# Fitting a minibinder to a DUF3788 protein

The binder covered a stretch of β-strands on a bacterial DUF3788 domain-containing protein, where aromatic and aliphatic side chains lay bordered by lysine-rich loops. A 69-residue minibinder, it met this surface mainly through its third helix and the loops at either end.

Target sequence: MEIRLLSEENVYPTNEVLEIILGESYVVFNEFIEIITNKNIGLGVEWRYYKDGKSWLCKVSLKKKTFFWLSVWDGYFKIGFYFAEKNSSEIENLDIANTIKEDFKVSKKIGKLIPLAISMNRKEQITDVLKIIEYKKNLK

Starting binder: QKFIFKSLEEAREALDKGDPETAIALMKYFNKNFDEDDEEFISLYSEFLHRLQVSPYHQKVYEELIDIL

Co-folded model of the target and the binder:
């Protein structure tokens, strides 16, 4: 049973809250956020509470371009990219873990977008996500 | 209940309210007006889809949307 966390509207996901909830995965989250928000990559992060799902979710973007969404689960955080079909075939050519590619091959299109989801709990996964961010950044 | 959205702003307002019975209408709007080159459109569309995928309260709607292919 997977449990999505950060369910209380009045409990903003501060670093203190995230450390408690993510436990050992917090060090992965903190390092990841520091890397993507560094001036070299420059992504912005914005937490929003959604009453319909009763959770805080994080939007990661630069200007008007949303790169991915982030949610917090018991012991890991999940990153969700969404690609139009025309941009999907190049994922196979990225130098990233085969498990990510295999999961994406069986990922079902939802409407017009295809989700690419990565559950994060190890620092080794950060490099692959950075490569996907770079791919999405270079899409027009 | 006539949830027919005519603009991105109307879709954004429906999404911000967190009104789960409008989910099919939102999918319909996003698919009909799909513009893969409009970053603001794609951003809002991905917001909608992510909320559906991670929400235990929308599992029924999510399963319907997968079947609509």
């Amino acid at each position: 049973m997977e449990i999505r966390l950060l369910s209380e509207e009045n409990v903003y996901p501060t670093n203190e809250v995230l450390e408690i909830i993510l436990g050992e995965s917090y060090v992965v989250f903190n390092e990841f956020i520091e890397i993507i928000t560094n001036k070299n990559i420059g992504l912005g992060v914005e937490w929003r509470y959604y009453k319909d799902g009763k959770s805080w979710l994080c939007k990661v973007s630069l200007k008007k371009k949303t790169f991915f969404w982030l949610s917090v689960w018991d012991g890991y955080f999940k990153i969700g990219f969404y690609f139009a079909e025309k941009n999907s075939s190049e994922i196979e050519n990225l130098d990233i873990a085969n498990t990510i590619k295999e999961d994406f091959k069986v990922s079902k299109k939802i409407g017009k977008l295809i989700p690419l989801a990565i559950s994060m709990n190890r620092k080794e996964q950060i490099t692959d996500v950075l490569k996907i961010i770079e791919y999405k950044k270079n899409l027009k | 209940q006539k949830f027919i959205f005519k603009s991105l702003e109307e879709a954004r307002e429906a999404l911000d309210k967190g009104d789960p019975e409008t989910a099919i209408a939102l999918m319909k709007y996003f698919n009909k007006n799909f513009d893969e080159d409009d970053e603001e459109f794609i951003s809002l569309y991905s917001e909608f889809l992510h909320r559906l995928q991670v929400s235990p309260y929308h599992q029924k709607v999510y399963e319907e949307l997968i079947d609509i292919l």

All structures and binding effects here came from computation, not experiment. Substitutions always refer to the binder, and each mutant was made from the best design so far, initially the starting binder.

## The third helix and its flanks

N31I+F34W+E47L was predicted to weaken binding greatly. Leucine still lay against target Y50 and W69, but could not replace glutamate's salt bridge to target R48 or hydrogen bond to target Y50. Binder E36 also lost target K86, so no single cause stood out.

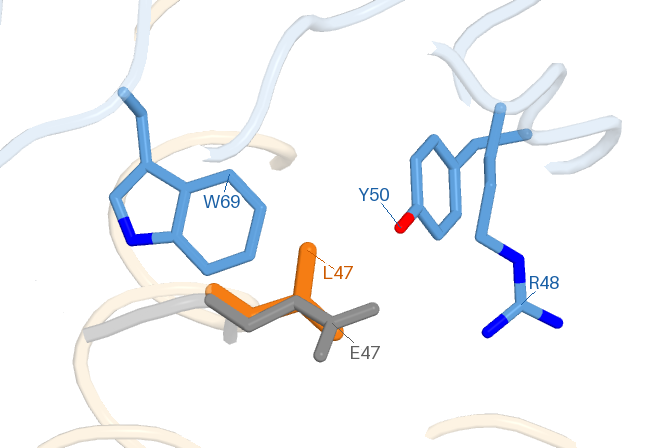
E47L beside target R48, Y50 and W69, with the old side chain gray, the new one orange and target residues blue. Throughout, dashed lines are the polar contacts of just the one model drawn; the text goes by what most predictions agree on, which may be fewer bonds.

G18H+Y62L+L69D left predicted affinity about the same and was not kept. Histidine gained a hydrogen bond to target D52, perhaps offsetting the tyrosine's lost contact with target I110.

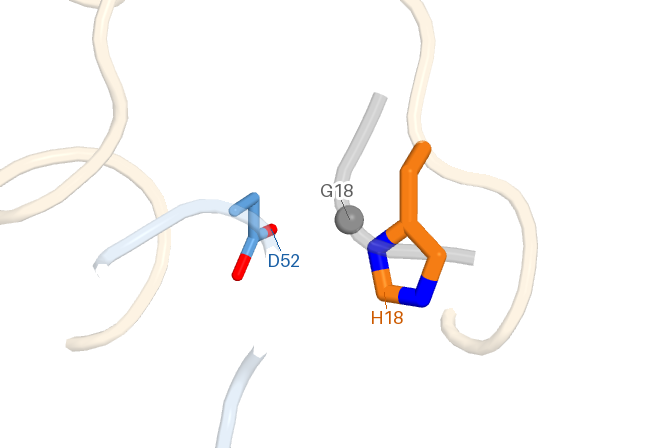
G18H beside target D52.

S46E+H50F+Q53S was predicted to be harmless, but was not adopted. Glutamate paired with target K136 and phenylalanine reached target L57 and L70, while binder positions 50 and 53 gave up their hydrogen bonds to target Y82.

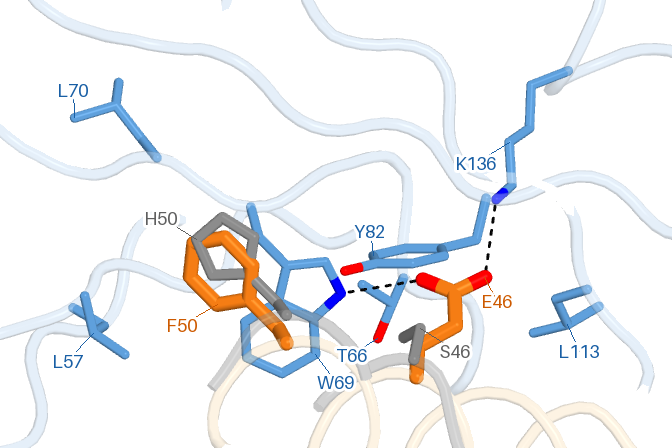
H50F and S46E with target L57, W69, Y82 and K136.

With E40Q+R51Y, predicted affinity decreased sharply. Tyrosine still touched target Y50, but offered target D52 a neutral hydrogen bond in place of a salt bridge, suggesting that the positive charge mattered.

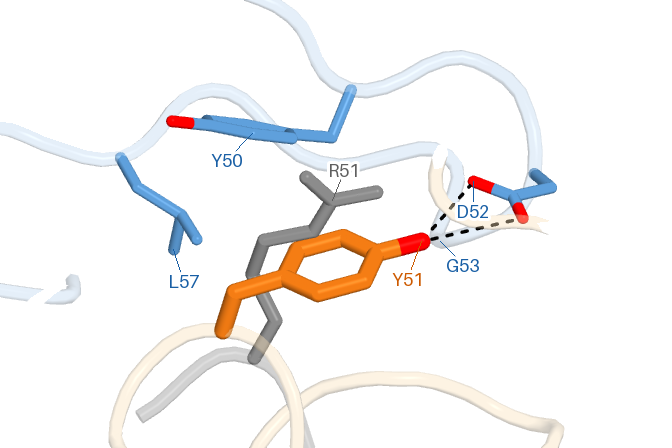
R51Y near target Y50 and D52.

F34R+L49F was predicted to be very harmful. Both positions lost target L113, and position 49 also lost target Y82. A charged chain and a bulkier ring may each have fitted this nonpolar patch poorly.

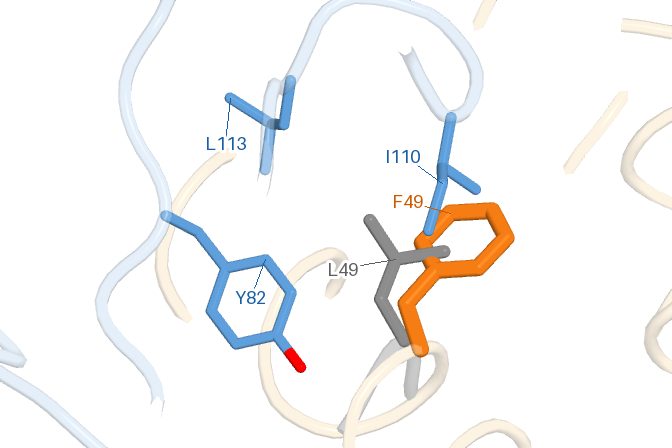
L49F among target Y82, I110 and L113.

M27V+N31D+Y45V was predicted to diminish binding. Aspartate formed a salt bridge with target K112, but the short valine at 45 lost tyrosine's packing against that lysine and the hydrogen bond to its backbone.

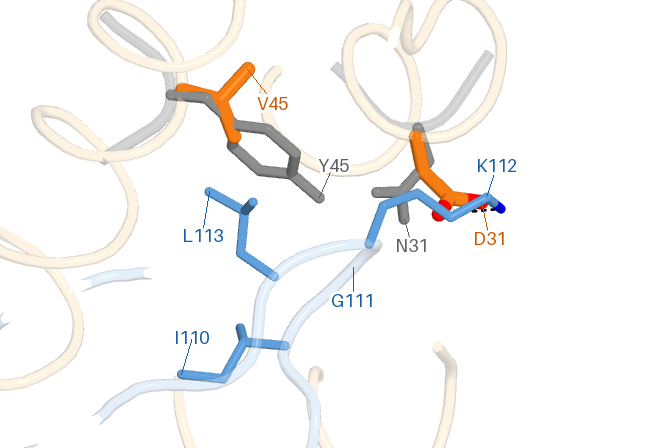
Y45V and N31D beside target K112 and L113.

## Around the target's D52 loop and charged rim

Predicted affinity decreased with G18S+D37G+Y57Q. Glycine removed a salt bridge to target K86, and glutamine traded the ring's contacts with target G53 and K54 for a hydrogen bond to the target's D52 backbone.

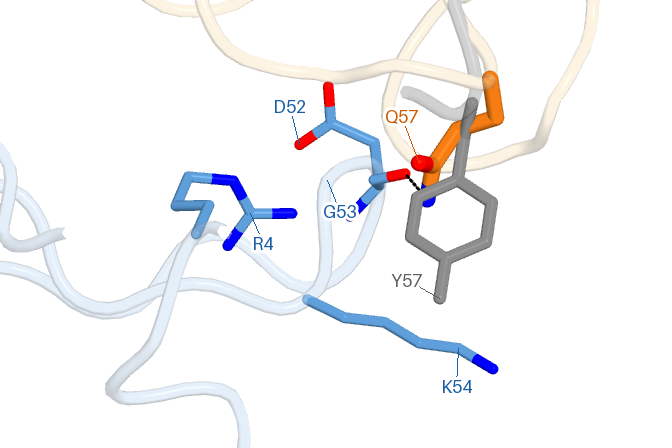
Y57Q near target D52, G53 and K54.

S55F+H58Y was predicted to strengthen binding and became the best design so far. Where serine had only grazed the surface, phenylalanine settled against target R4, Y50, D52, G53 and L57, plausibly covering an unused patch. Tyrosine added a hydrogen bond to target D52, so either substitution could have contributed.

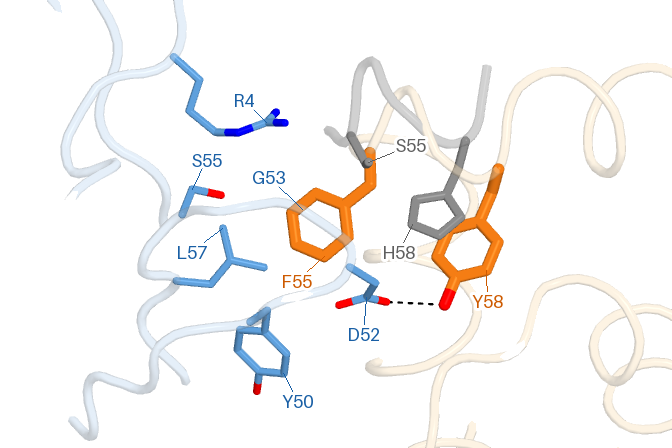
S55F and H58Y with target R4, Y50, D52 and L57.

F34Q+E39D+E47I was predicted to weaken binding severely. Glutamine lost target L113, the shorter aspartate no longer reached target K64, and isoleucine gave up the salt bridge to target R48.

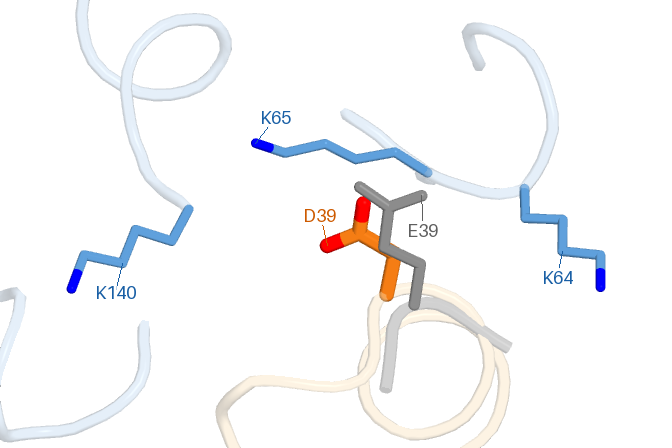
E39D near target K64, K65 and K140.

D16Y+M27Y+F55M brought a large decrease in predicted affinity. Flexible methionine lost the ring's contacts with target R4 and D52, while tyrosine at 16 touched target R48 without balancing its charge.

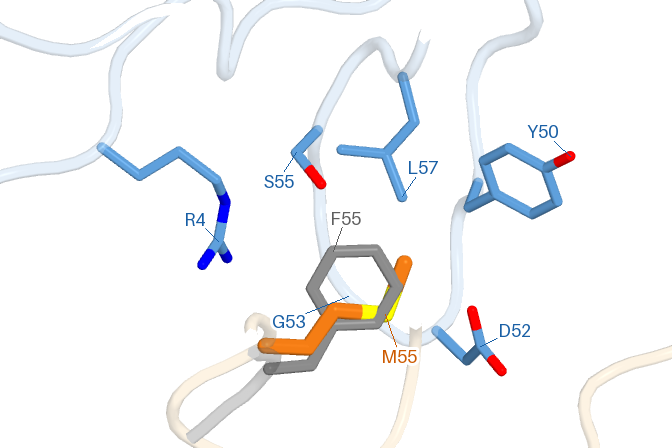
F55M beside target R4, Y50, D52 and L57.

## The lysine edge and the central strands

M27F+E39Y+R51K was predicted to be harmless and was set aside. Tyrosine reached target K140 and bonded to its backbone. Lysine preserved the salt bridge to target D52, consistent with either positive side chain serving at 51.

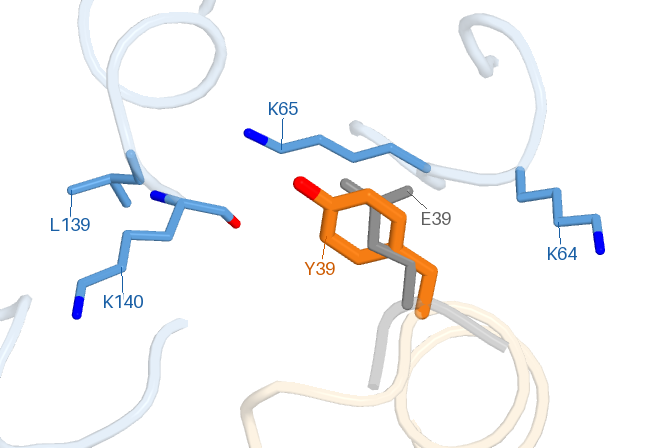
E39Y among target K64, K65 and K140.

E39Y+H50F+L69N was predicted to boost binding and was carried forward. Tyrosine again engaged target K140. Phenylalanine kept histidine's neighbors, target W69 and Y82, and extended to target L57, L70 and S71, while asparagine made no lasting contact. Both aromatic substitutions had appeared in neutral mutants, so the contacts did not fully explain the gain.

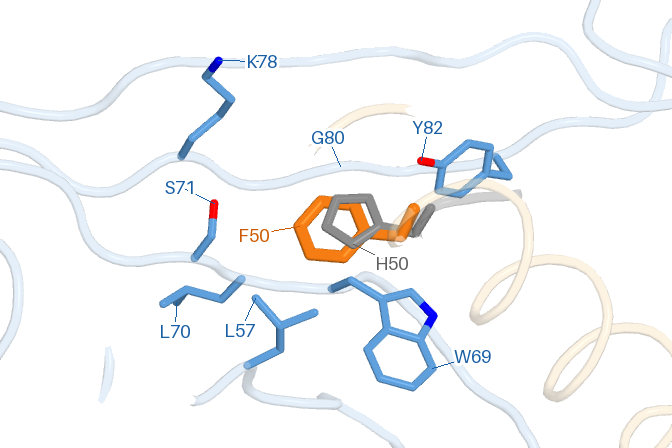
H50F with target L57, W69, S71 and Y82.

Predicted affinity increased with Y45F+E47I+F50Y, making it the best design so far. The new hydroxyl at 50 formed hydrogen bonds with target S71 and the target's S71 and K78 backbones, probably a good match for polar groups amid nonpolar packing. Phenylalanine at 45 exchanged target K112 for G111 while keeping target L113. Isoleucine stayed against target Y50 and W69, showing that position 47's salt bridge was dispensable in this setting.

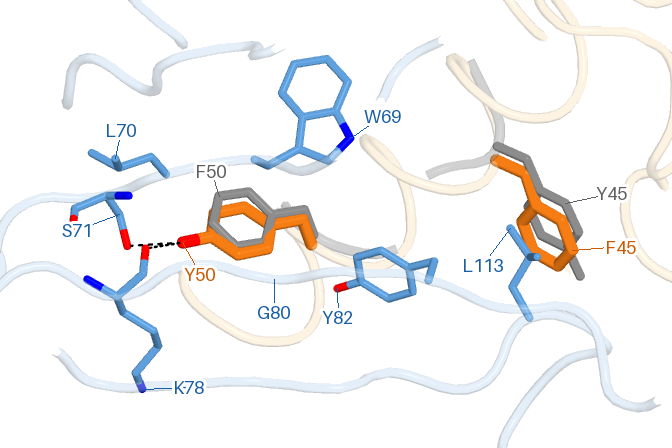
F50Y and Y45F with target S71, K78, Y82 and L113.

S46E+Y50F+Y57Q was predicted to be harmful. Glutamate paired with target K136, but removing the hydroxyl at 50 erased the bonds to target S71 and K78. Glutamine replaced packing against target D52 with a bond to its backbone.

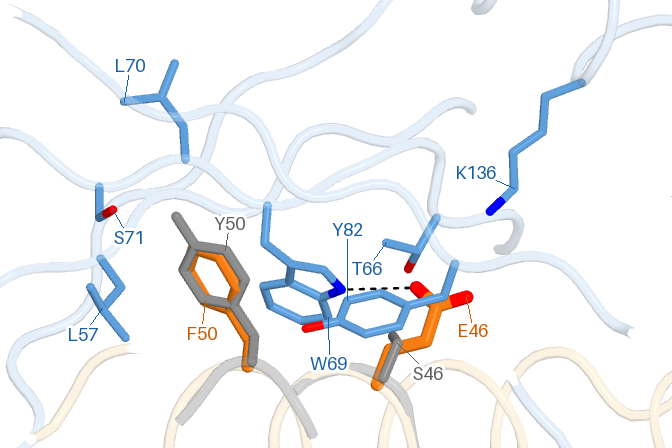
Y50F and S46E near target W69, S71, Y82 and K136.

F45Y+Y50F+Y57Q was also predicted to weaken binding, although tyrosine at 45 bonded to the target's I110 and K112 backbones. The missing hydroxyl at 50 was again a plausible cause, but could not be separated from Y57Q.

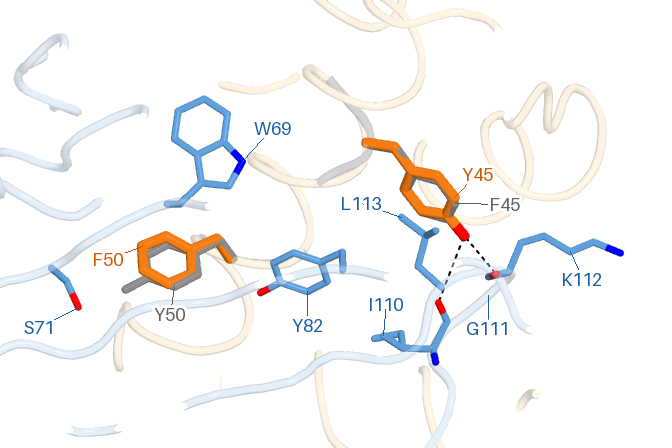
Y50F and F45Y with target S71, Y82, I110 and K112.

## The loops on either side of the strands

G18H+F55N+Y62D was predicted to diminish binding drastically. No reliable bound arrangement emerged, leaving the new contacts unknown. Losing the rings that had rested against target L57 and I110 may have been responsible.

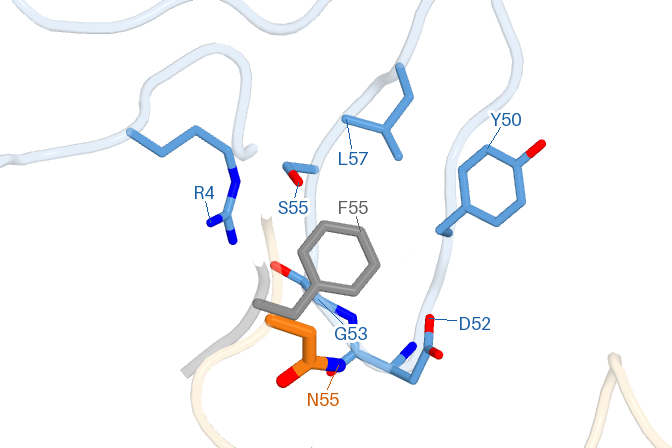
F55N laid onto the earlier design's pose, near target R4, Y50, D52 and L57.

M27F+D37K made little difference to predicted affinity and was not retained. Phenylalanine kept methionine's contact with target I110 and added target G111, while lysine only brushed target K140.

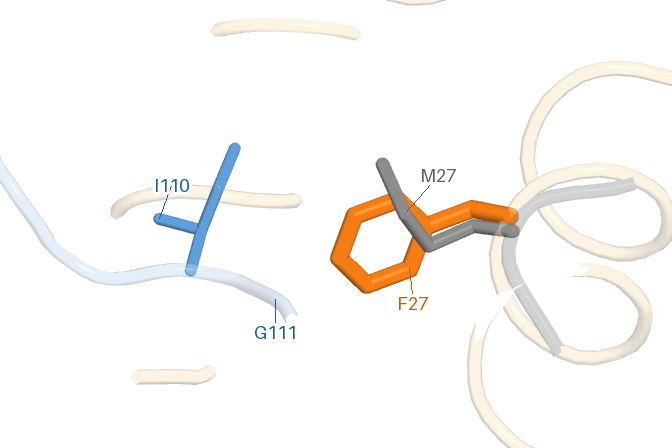
M27F beside target I110 and G111.

Predicted affinity decreased steeply with E36M+R51A, and the binder could not be placed with confidence. The replaced side chains had formed salt bridges with target K86 and D52, which neither nonpolar substitute could supply.

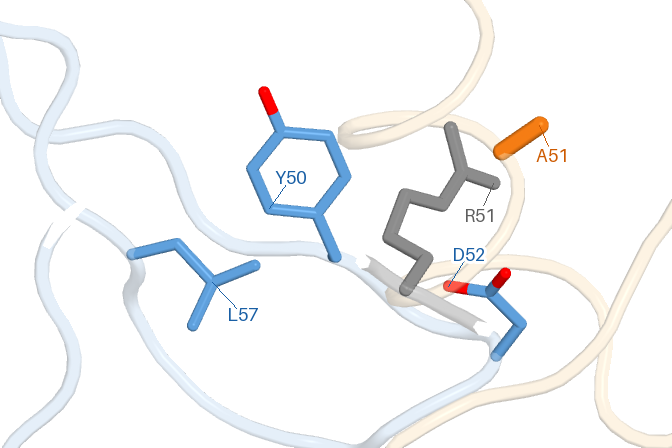
R51A laid onto the earlier design's pose, near target Y50, D52 and L57.

F34G+I47Q+N69D was predicted to be very harmful. Glycine bonded to target K112 through its backbone, but lost the ring's packing against target A84, K112 and L113. Aspartate lost asparagine's hold on target I110, whereas glutamine kept isoleucine's neighbors.

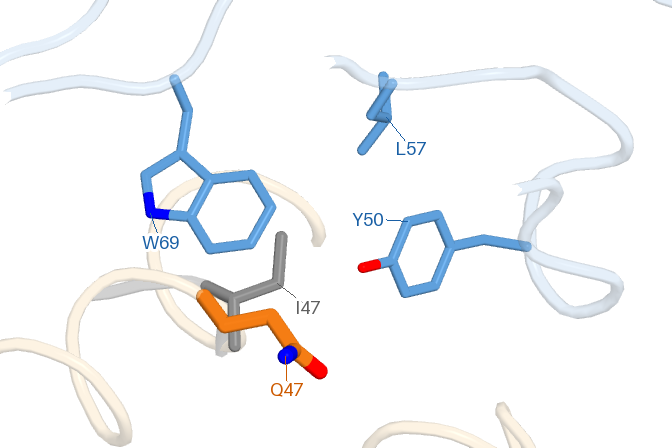
I47Q with target Y50, L57 and W69.

## The whole interface

The best design overall carried E39Y+Y45F+E47I+H50Y+S55F+H58Y+L69N and was predicted to bind far more strongly than the start, with a confidently modelled interface.

Final binder: QKFIFKSLEEAREALDKGDPETAIALMKYFNKNFDEDDYEFISLFSIFLYRLQVFPYYQKVYEELIDIN

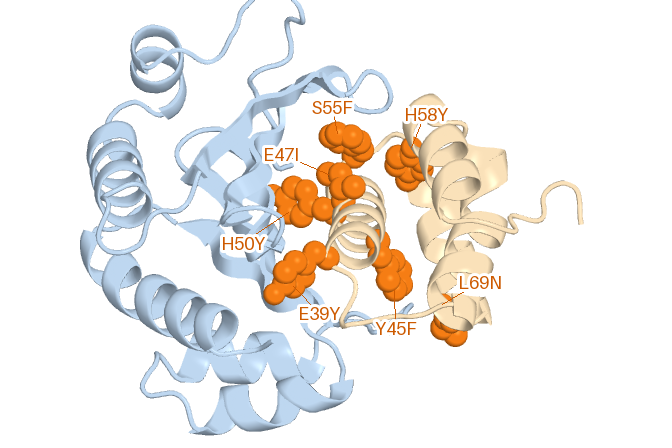
The final complex, with the target pale blue, the binder pale orange and side chains that differ from the start as orange spheres.

The predictions favored aromatic rings spread across the target's strands. At binder position 50 they favored tyrosine, which packed against target W69 and Y82 while bonding to target S71 and K78. At 55 they favored phenylalanine against target Y50 and L57, accompanied by tyrosine at 58 for target D52. Binder F34, F45 and L49 gave target L113 nonpolar cover, and binder Y39 lay along the lysine edge.

Charge appeared most useful at the rim: arginine or lysine at binder position 51 for target D52, and acids at 16 and 36 for target R48 and K86. Binder position 47 could be nonpolar.

The predictions argued against replacing binder F34 or F55, removing the positive charge at 51, or putting glutamine at 57, since every mutant that did so had lower predicted affinity. Because substitutions always came in groups, these preferences remained inferences, best supported where a pattern recurred.